# Designing a minibinder for a DUF4440 domain-containing protein

The target is a DUF4440 domain-containing protein from Actinomycetes.

Target sequence: MSPEAQILAGLDDMYDAFLAGDRARFDIHLDAAVTTWESGLPGLLDRARLDAMRDARSPGRPGGISRLQVDPQQVDVWGEHAVARYLLTVHPEQGEQERARVTDVLRRDGAGWRIVHHHAETRPGAWGEA

Starting binder: MRLTRDDVRVFPAPGFAGALLRLEIDGVRLFVDPDVDDFDDTQEVEGELSDEAYELLREAYEDYVEAQRRR

Folding the sequences together gives this model.
């Protein structure tokens, strides 16, 4: 399996783990020092803040989302480092469908790939609106 | 211009820290964690909100939370 295919399969597993509420399985895909930068957060979250926020939540499945769909745009691999650029479509149980632009920076860790940085951006309204 | 409850758009928003809810009115976005007890405690706002718009977002949030509980 190519590195690109391994990375995309890992992203699919990660988002499936999110929907299942399986934090241990989700975290397989994260570097120990991962950062995230997302719409709706005050700024860059480091691993300690990410962990603290998740620790404060009720255990179990996140509600309201029926499916997360990854649409790859481009995956670049340079030896042990990679950048995955994709669209993430959020299929809600109620409310409106959302699409985010995502850039993940990854590093190889043994036989797998771990996200070192996640950047996800949405815009006012939905993509394709006038 | 007068805003109404029908002007509110609701988008579930996944994130690494957990699922948030994005509420939007008149191009202004508010992010709230539906896993909390109080709408006022964890919101992040992108833009400026009038008191009227804020209360319409609260109504939409309460409607969303109530609908989720019926599942």

All structures and binding outcomes here are computed predictions, untested by experiment.

## The binder's sheet and neighbouring loop

The first mutant, E46→V in binder strand 4, is predicted to bind about as well as the starting design. The glutamate only grazes target S39 and G40, and valine makes no lasting contact, so the position seems peripheral. The starting design remains the parent sequence, the best so far and the basis for the next mutant.

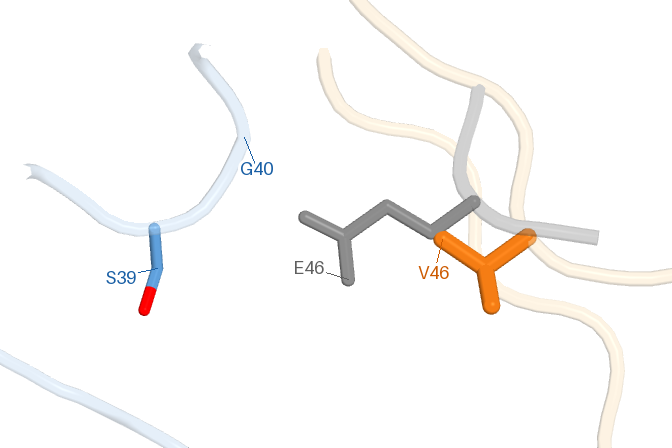
E46→V near target S39 and G40, with the old side chain gray, the new one orange and target residues blue. Only one of the repeated predictions is pictured each time, with dashes for its possible hydrogen bonds; a bond that most other predictions lack is treated as absent in the text.

R29→N, in strand 3, leaves the modelled interaction essentially unchanged. Arginine hydrogen-bonds to target T122 and lies against R123 and P124, whereas asparagine hardly reaches P124. Those contacts appear dispensable, or are offset by binder L20 settling against target L41.

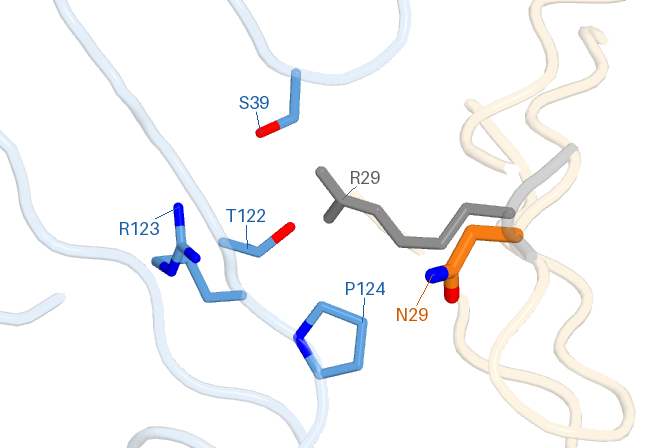
R29→N with target T122, R123 and P124.

With E24→K in strand 2, the mutant underperforms in silico. Glutamate rests on target P124 and hydrogen-bonds to the G125 backbone; lysine trades both for a salt bridge to target E129. Binder Y64 and Q68 also lose contacts with target Q94, and the new ion pair apparently cannot cover the losses.

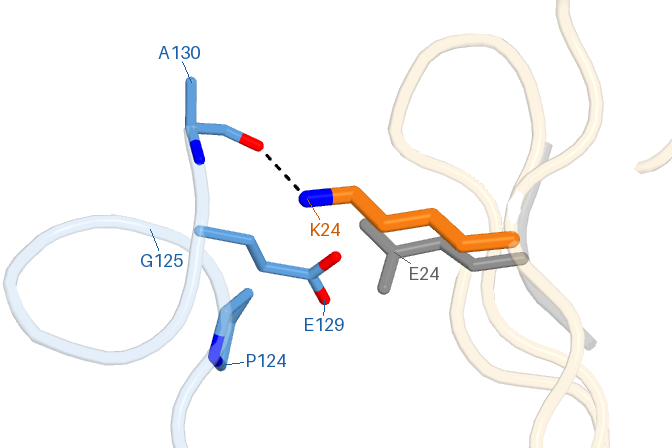
E24→K beside target P124, G125 and E129.

The loop mutant G15→V + F16→L + A17→P is predicted to bind worse. Valine gains packing against target E38, and proline meets target L50 and R54 where alanine met M53. Leucine stays in the largely hydrophobic pocket of target M14, F26, L30 and H118 but loses T36, while binder P14 slips off target F18 and I65. The loop may sit less well, though no single replacement can be blamed.

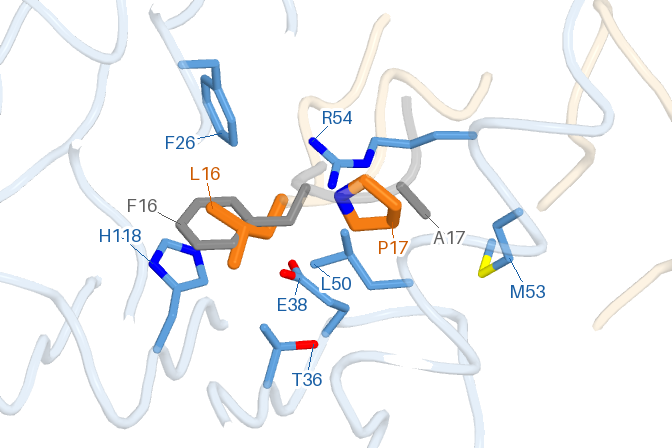
F16→L and A17→P among target F26, T36, L50, M53, R54 and H118.

R22→N, in strand 2, is expected to reduce affinity. Arginine forms a salt bridge with target E98, while the short, neutral asparagine finds no stable partner. Reach and positive charge probably both matter here.

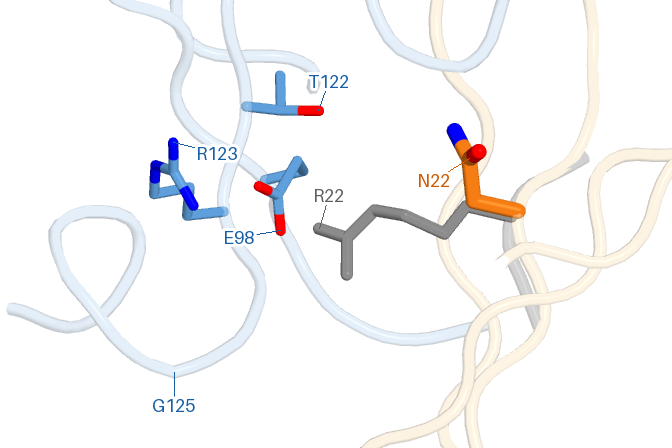
R22→N with target E98 and T122.

V10→S + A19→P + E46→K, in strands 1, 2 and 4, performs on a par with the parent sequence in silico. Binder positions 10 and 19 hydrogen-bond through their backbones to target E96 and R57, respectively, and these bonds survive, which may explain the tolerance. Proline adds packing against target F18 and P62, and lysine stays clear of the target. The parent sequence is still the starting design.

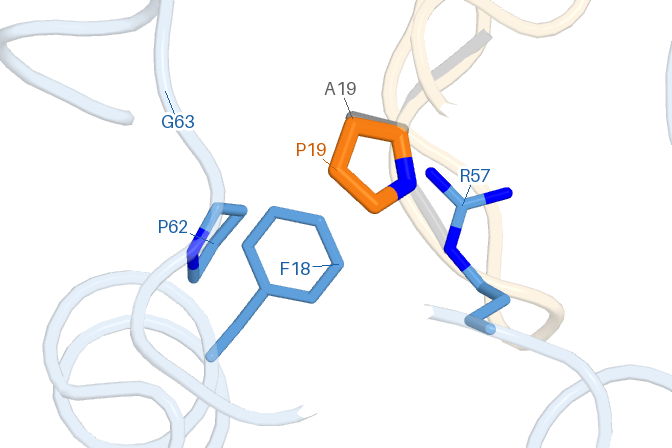
A19→P near target F18, R57 and P62.

## Strand 1, the helix and the surface around target R57

A13→L, in strand 1, is predicted to bind better. Alanine has no persistent contact, but leucine reaches target E98 and T122, and binder R22 gains a hydrogen bond to that threonine. Even polar residues offer carbon atoms to pack against, and leucine plausibly fills a gap beside them. This mutant becomes the parent sequence.

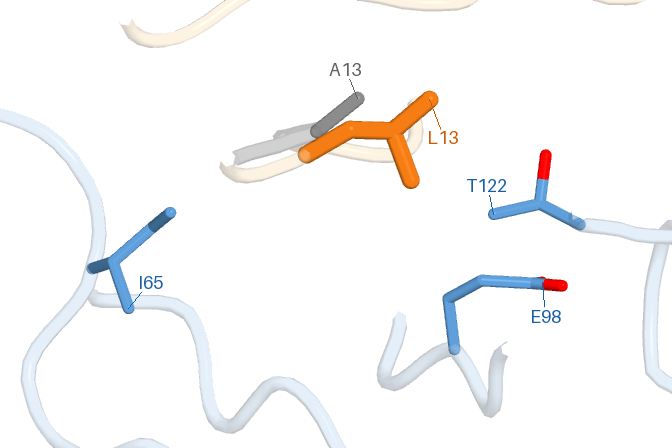
A13→L with target I65, E98 and T122.

Q68→N, in the binder's helix, makes the modelled interaction weaker. Glutamine both hydrogen-bonds to and leans on target Q94, which asparagine only brushes. The amide is the same, so the likely cause is a side chain one methylene too short.

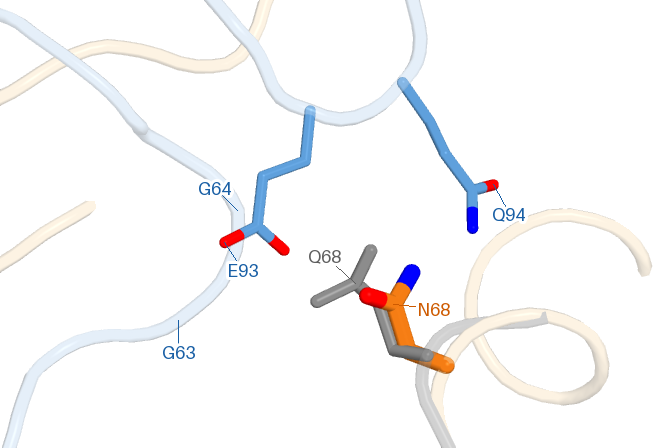
Q68→N beside target E93 and Q94.

The strand 1 replacement R9→I has little effect on predicted binding. Arginine's packing and salt bridge with target E96 disappear, as does the backbone hydrogen bond from binder V10. Meanwhile binder F11 picks up target V90 and P92, suggesting that the strand finds compensating hydrophobic contacts. The parent sequence keeps arginine.

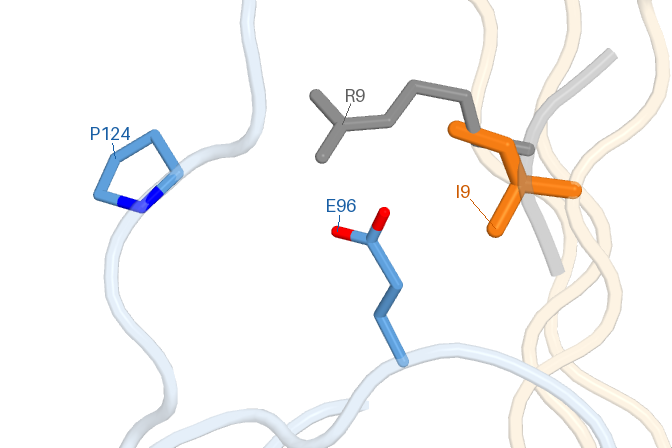
R9→I with target E96 and P124.

D33→A + D35→Y + Y64→H is expected to be a weaker binder. Both loop aspartates pair with target R57, and D35 also hydrogen-bonds to target S58; their neutral replacements make only glancing contact. In the helix, histidine gives up tyrosine's hold on target Q94. Losing the acids around an arginine is a plausible cost, but it cannot be separated from the helix change.

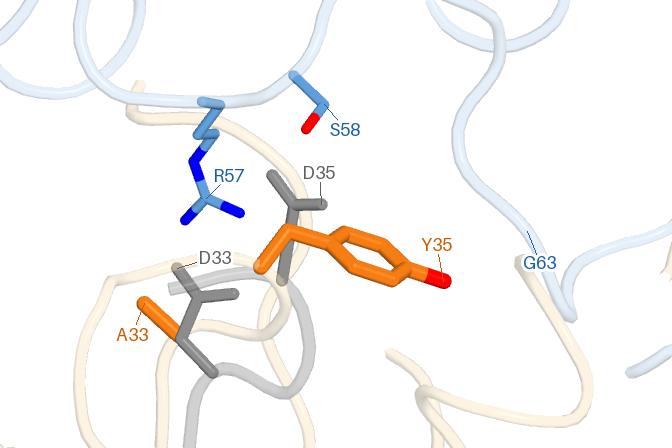
D33→A and D35→Y near target R57, S58 and G63.

## The hydrophobic pocket and the target's S39–P42 loop

F16→D, in the loop after strand 1, is predicted to bind far worse. Phenylalanine nestles among target M14, F26, L30, T36 and H118. Aspartate retains only F26, loses the backbone hydrogen bond to target E38 and brings its own negative charge close to that glutamate. An underfilled pocket, a poorly solvated charge and repulsion probably all contribute.

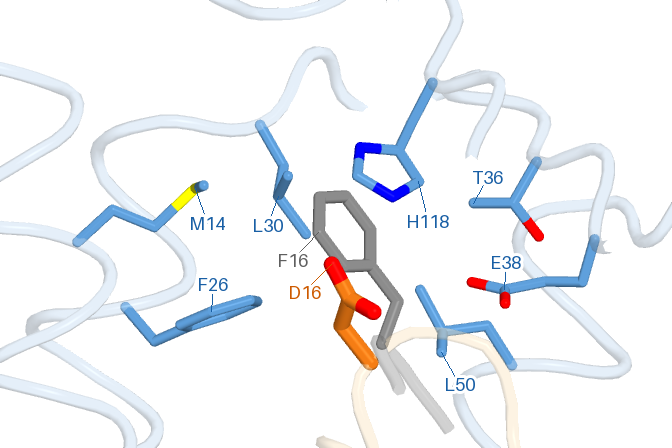
F16→D among target M14, F26, L30, T36, E38 and H118.

F16→L + E44→S + A67→S underperforms the parent sequence in silico. Leucine keeps most of the pocket but exchanges target M14 for L50. In strand 4, serine hydrogen-bonds to the target G40 backbone in place of glutamate's packing on G40 and L41, while helix position 67 loses a faint contact with target Q94. Both mutants with leucine at 16 fare worse, hinting that the aromatic ring fits better, although neither isolates it.

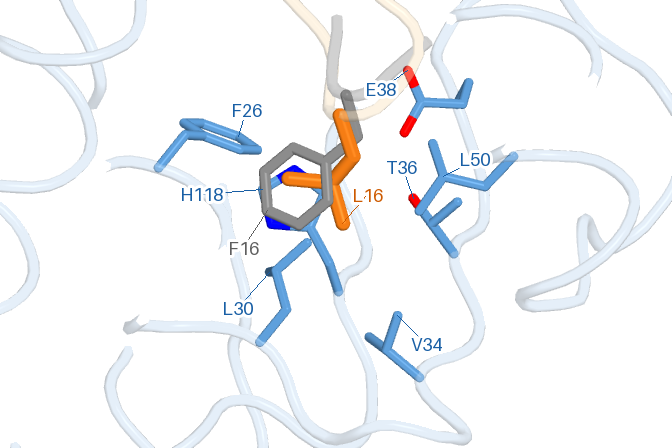
F16→L with target F26, L30, T36, L50 and H118.

F31→Y, in strand 3, is expected to enhance affinity. Either ring lies against target S39 and G40, and no new hydrogen bond appears, so the contacts do not explain the gain. The hydroxyl may simply suit this polar patch. Y31 joins L13 in the parent sequence.

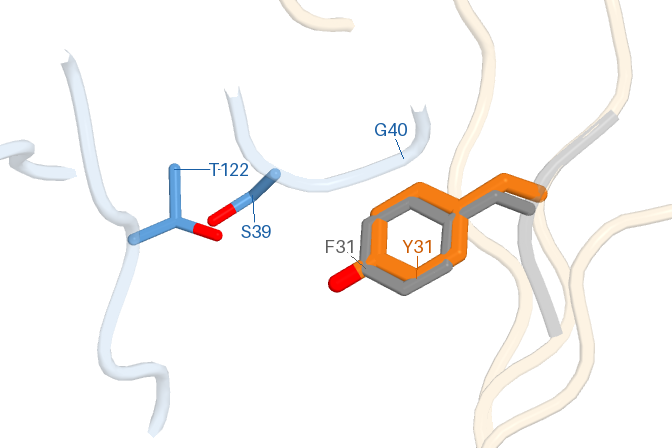
F31→Y beside target S39 and G40.

## Along the target's E93–E98 stretch

With R9→G in strand 1, the modelled interaction gets much weaker. Arginine here bridges to target E96 and E129, while glycine scarcely meets E96. Lost charge alone is an unlikely explanation, since isoleucine is tolerated in the earlier parent sequence. Isoleucine favors a strand conformation, whereas flexible glycine may loosen this one and offers no side chain in return.

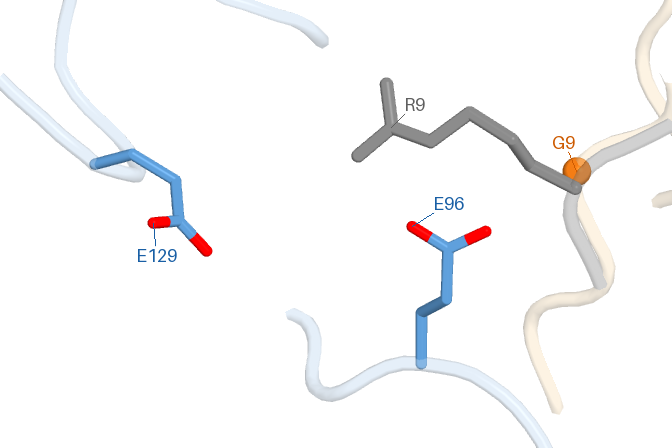
R9→G with target E96 and E129.

E44→L + Y64→M + Q68→V is predicted to bind worse. In strand 4, leucine keeps target G40 but lets go of L41 and P42. In the helix, methionine still touches target Q94 and valine shifts to target G63, but the hydrogen bonds from these positions to target E93 and Q94 vanish. This fits a need for polar contacts there, though the replacements are not tested separately.

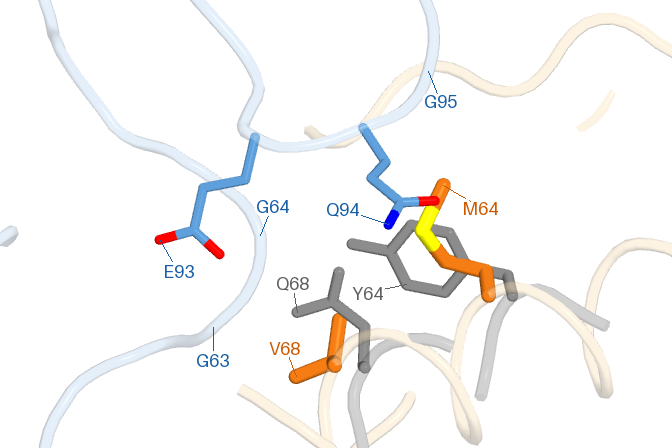
Y64→M and Q68→V near target G63, E93 and Q94.

The strand 2 mutant R22→Y is expected to be a weaker binder. Tyrosine rests against target P124, forfeiting arginine's salt bridge to E98 and hydrogen bond to T122. Binder R9 and V10 also disengage from target E96. With asparagine and tyrosine both falling short, the site seems to prefer a long, positive side chain.

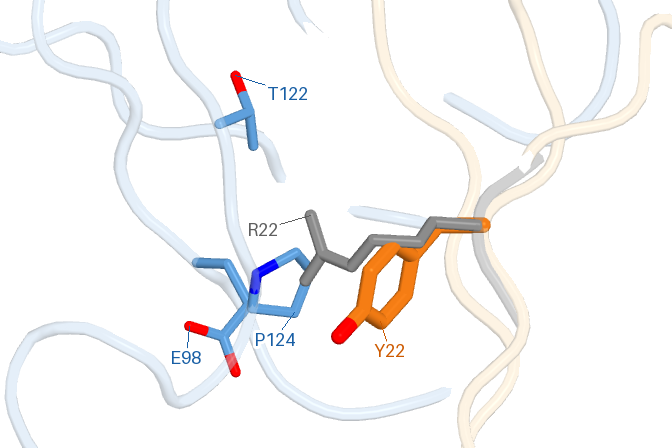
R22→Y with target E98, T122 and P124.

## The binder's loops and flanking strands

G15→T + D33→E + S50→T, all in loops, outperforms the parent sequence in silico. Glycine only skims target F18 and E38, whereas threonine packs against target L41. The longer glutamate keeps the salt bridge to target R57 and adds packing, and binder A17 gains contacts with both L41 and R57. Position 50 stays away from the target, making the other replacements likelier contributors, though none is isolated. All three are carried forward.

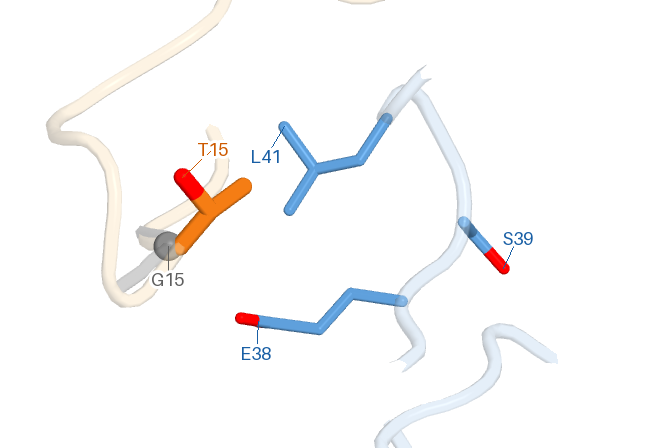
G15→T beside target E38, S39 and L41.

Predicted binding holds steady with R29→K in strand 3. In this parent sequence the arginine only grazes target P124, and lysine has no regular partner. Together with the asparagine mutant, this suggests the position contributes little, and arginine stays.

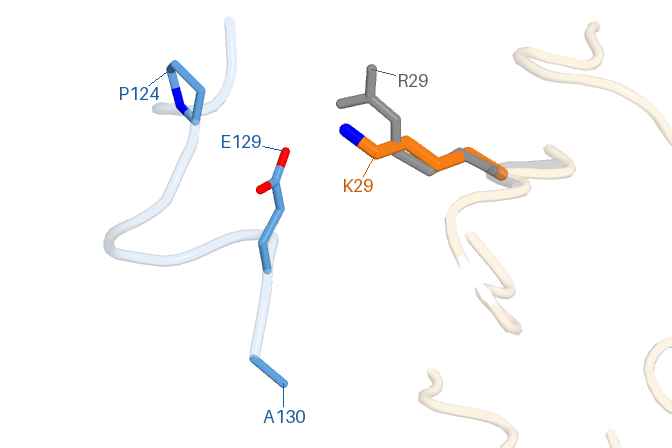
R29→K near target P124, E129 and A130.

A19→I + V36→A + E44→G roughly matches the parent sequence in silico and is not kept. In strand 2, isoleucine preserves the backbone hydrogen bond to target R57 and adds packing against F18, P62 and I65. Glycine in strand 4 abandons target G40, L41 and P42, and loop position 36 has no stable contact either way. Gains and losses may cancel.

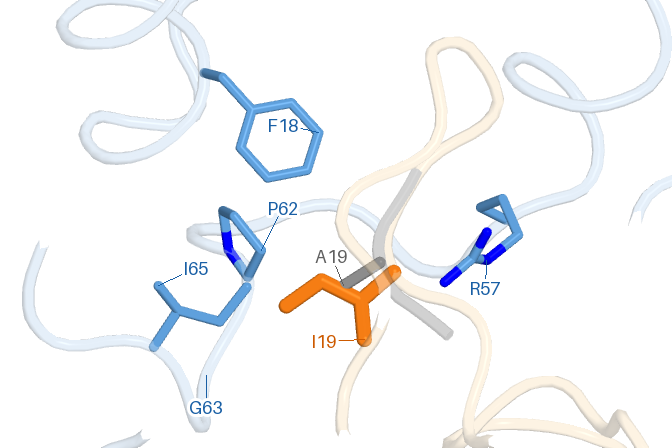
A19→I among target F18, R57, P62 and I65.

## The whole interface

The best design carries A13→L + G15→T + F31→Y + D33→E + S50→T. It is predicted to bind far better than the starting design, and its interface is modelled with confidence.

Final binder: MRLTRDDVRVFPLPTFAGALLRLEIDGVRLYVEPDVDDFDDTQEVEGELTDEAYELLREAYEDYVEAQRRR

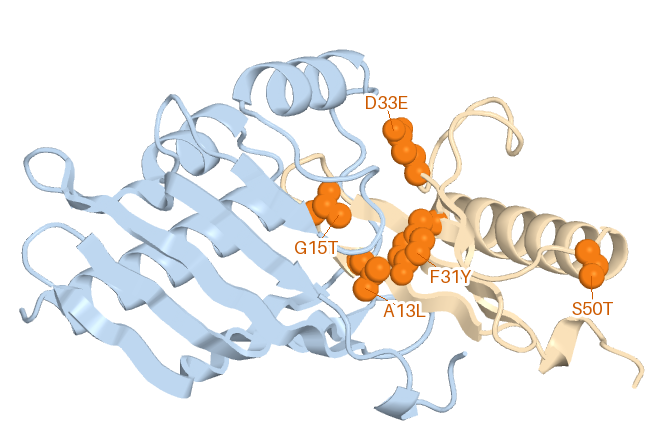
The final complex, with the target pale blue, the binder pale orange and side chains that differ from the start as orange spheres.

The predictions favor a hydrophobic centre: phenylalanine at binder position 16 in the pocket around target M14, F26 and L30, with binder P14 against target F18, I65, L68 and V90. They also favor leucine at 13 beside target E98 and tyrosine at 31 over target S39 and G40.

Around that centre, they favor polar side chains with enough reach: arginine at 22 for target E98, glutamine at 68 for target E93 and Q94, and probably tyrosine at 64. Acidic residues near target R57 and threonine at 15 against target L41 also look useful, though that evidence comes from combined replacements.

The changes to avoid, according to the predictions, are above all aspartate in the pocket and glycine at binder position 9, then neutral residues at 22, lysine at 24 and a shorter side chain at 68. Positions 10, 19, 29 and 46 appear tolerant of the replacements tried.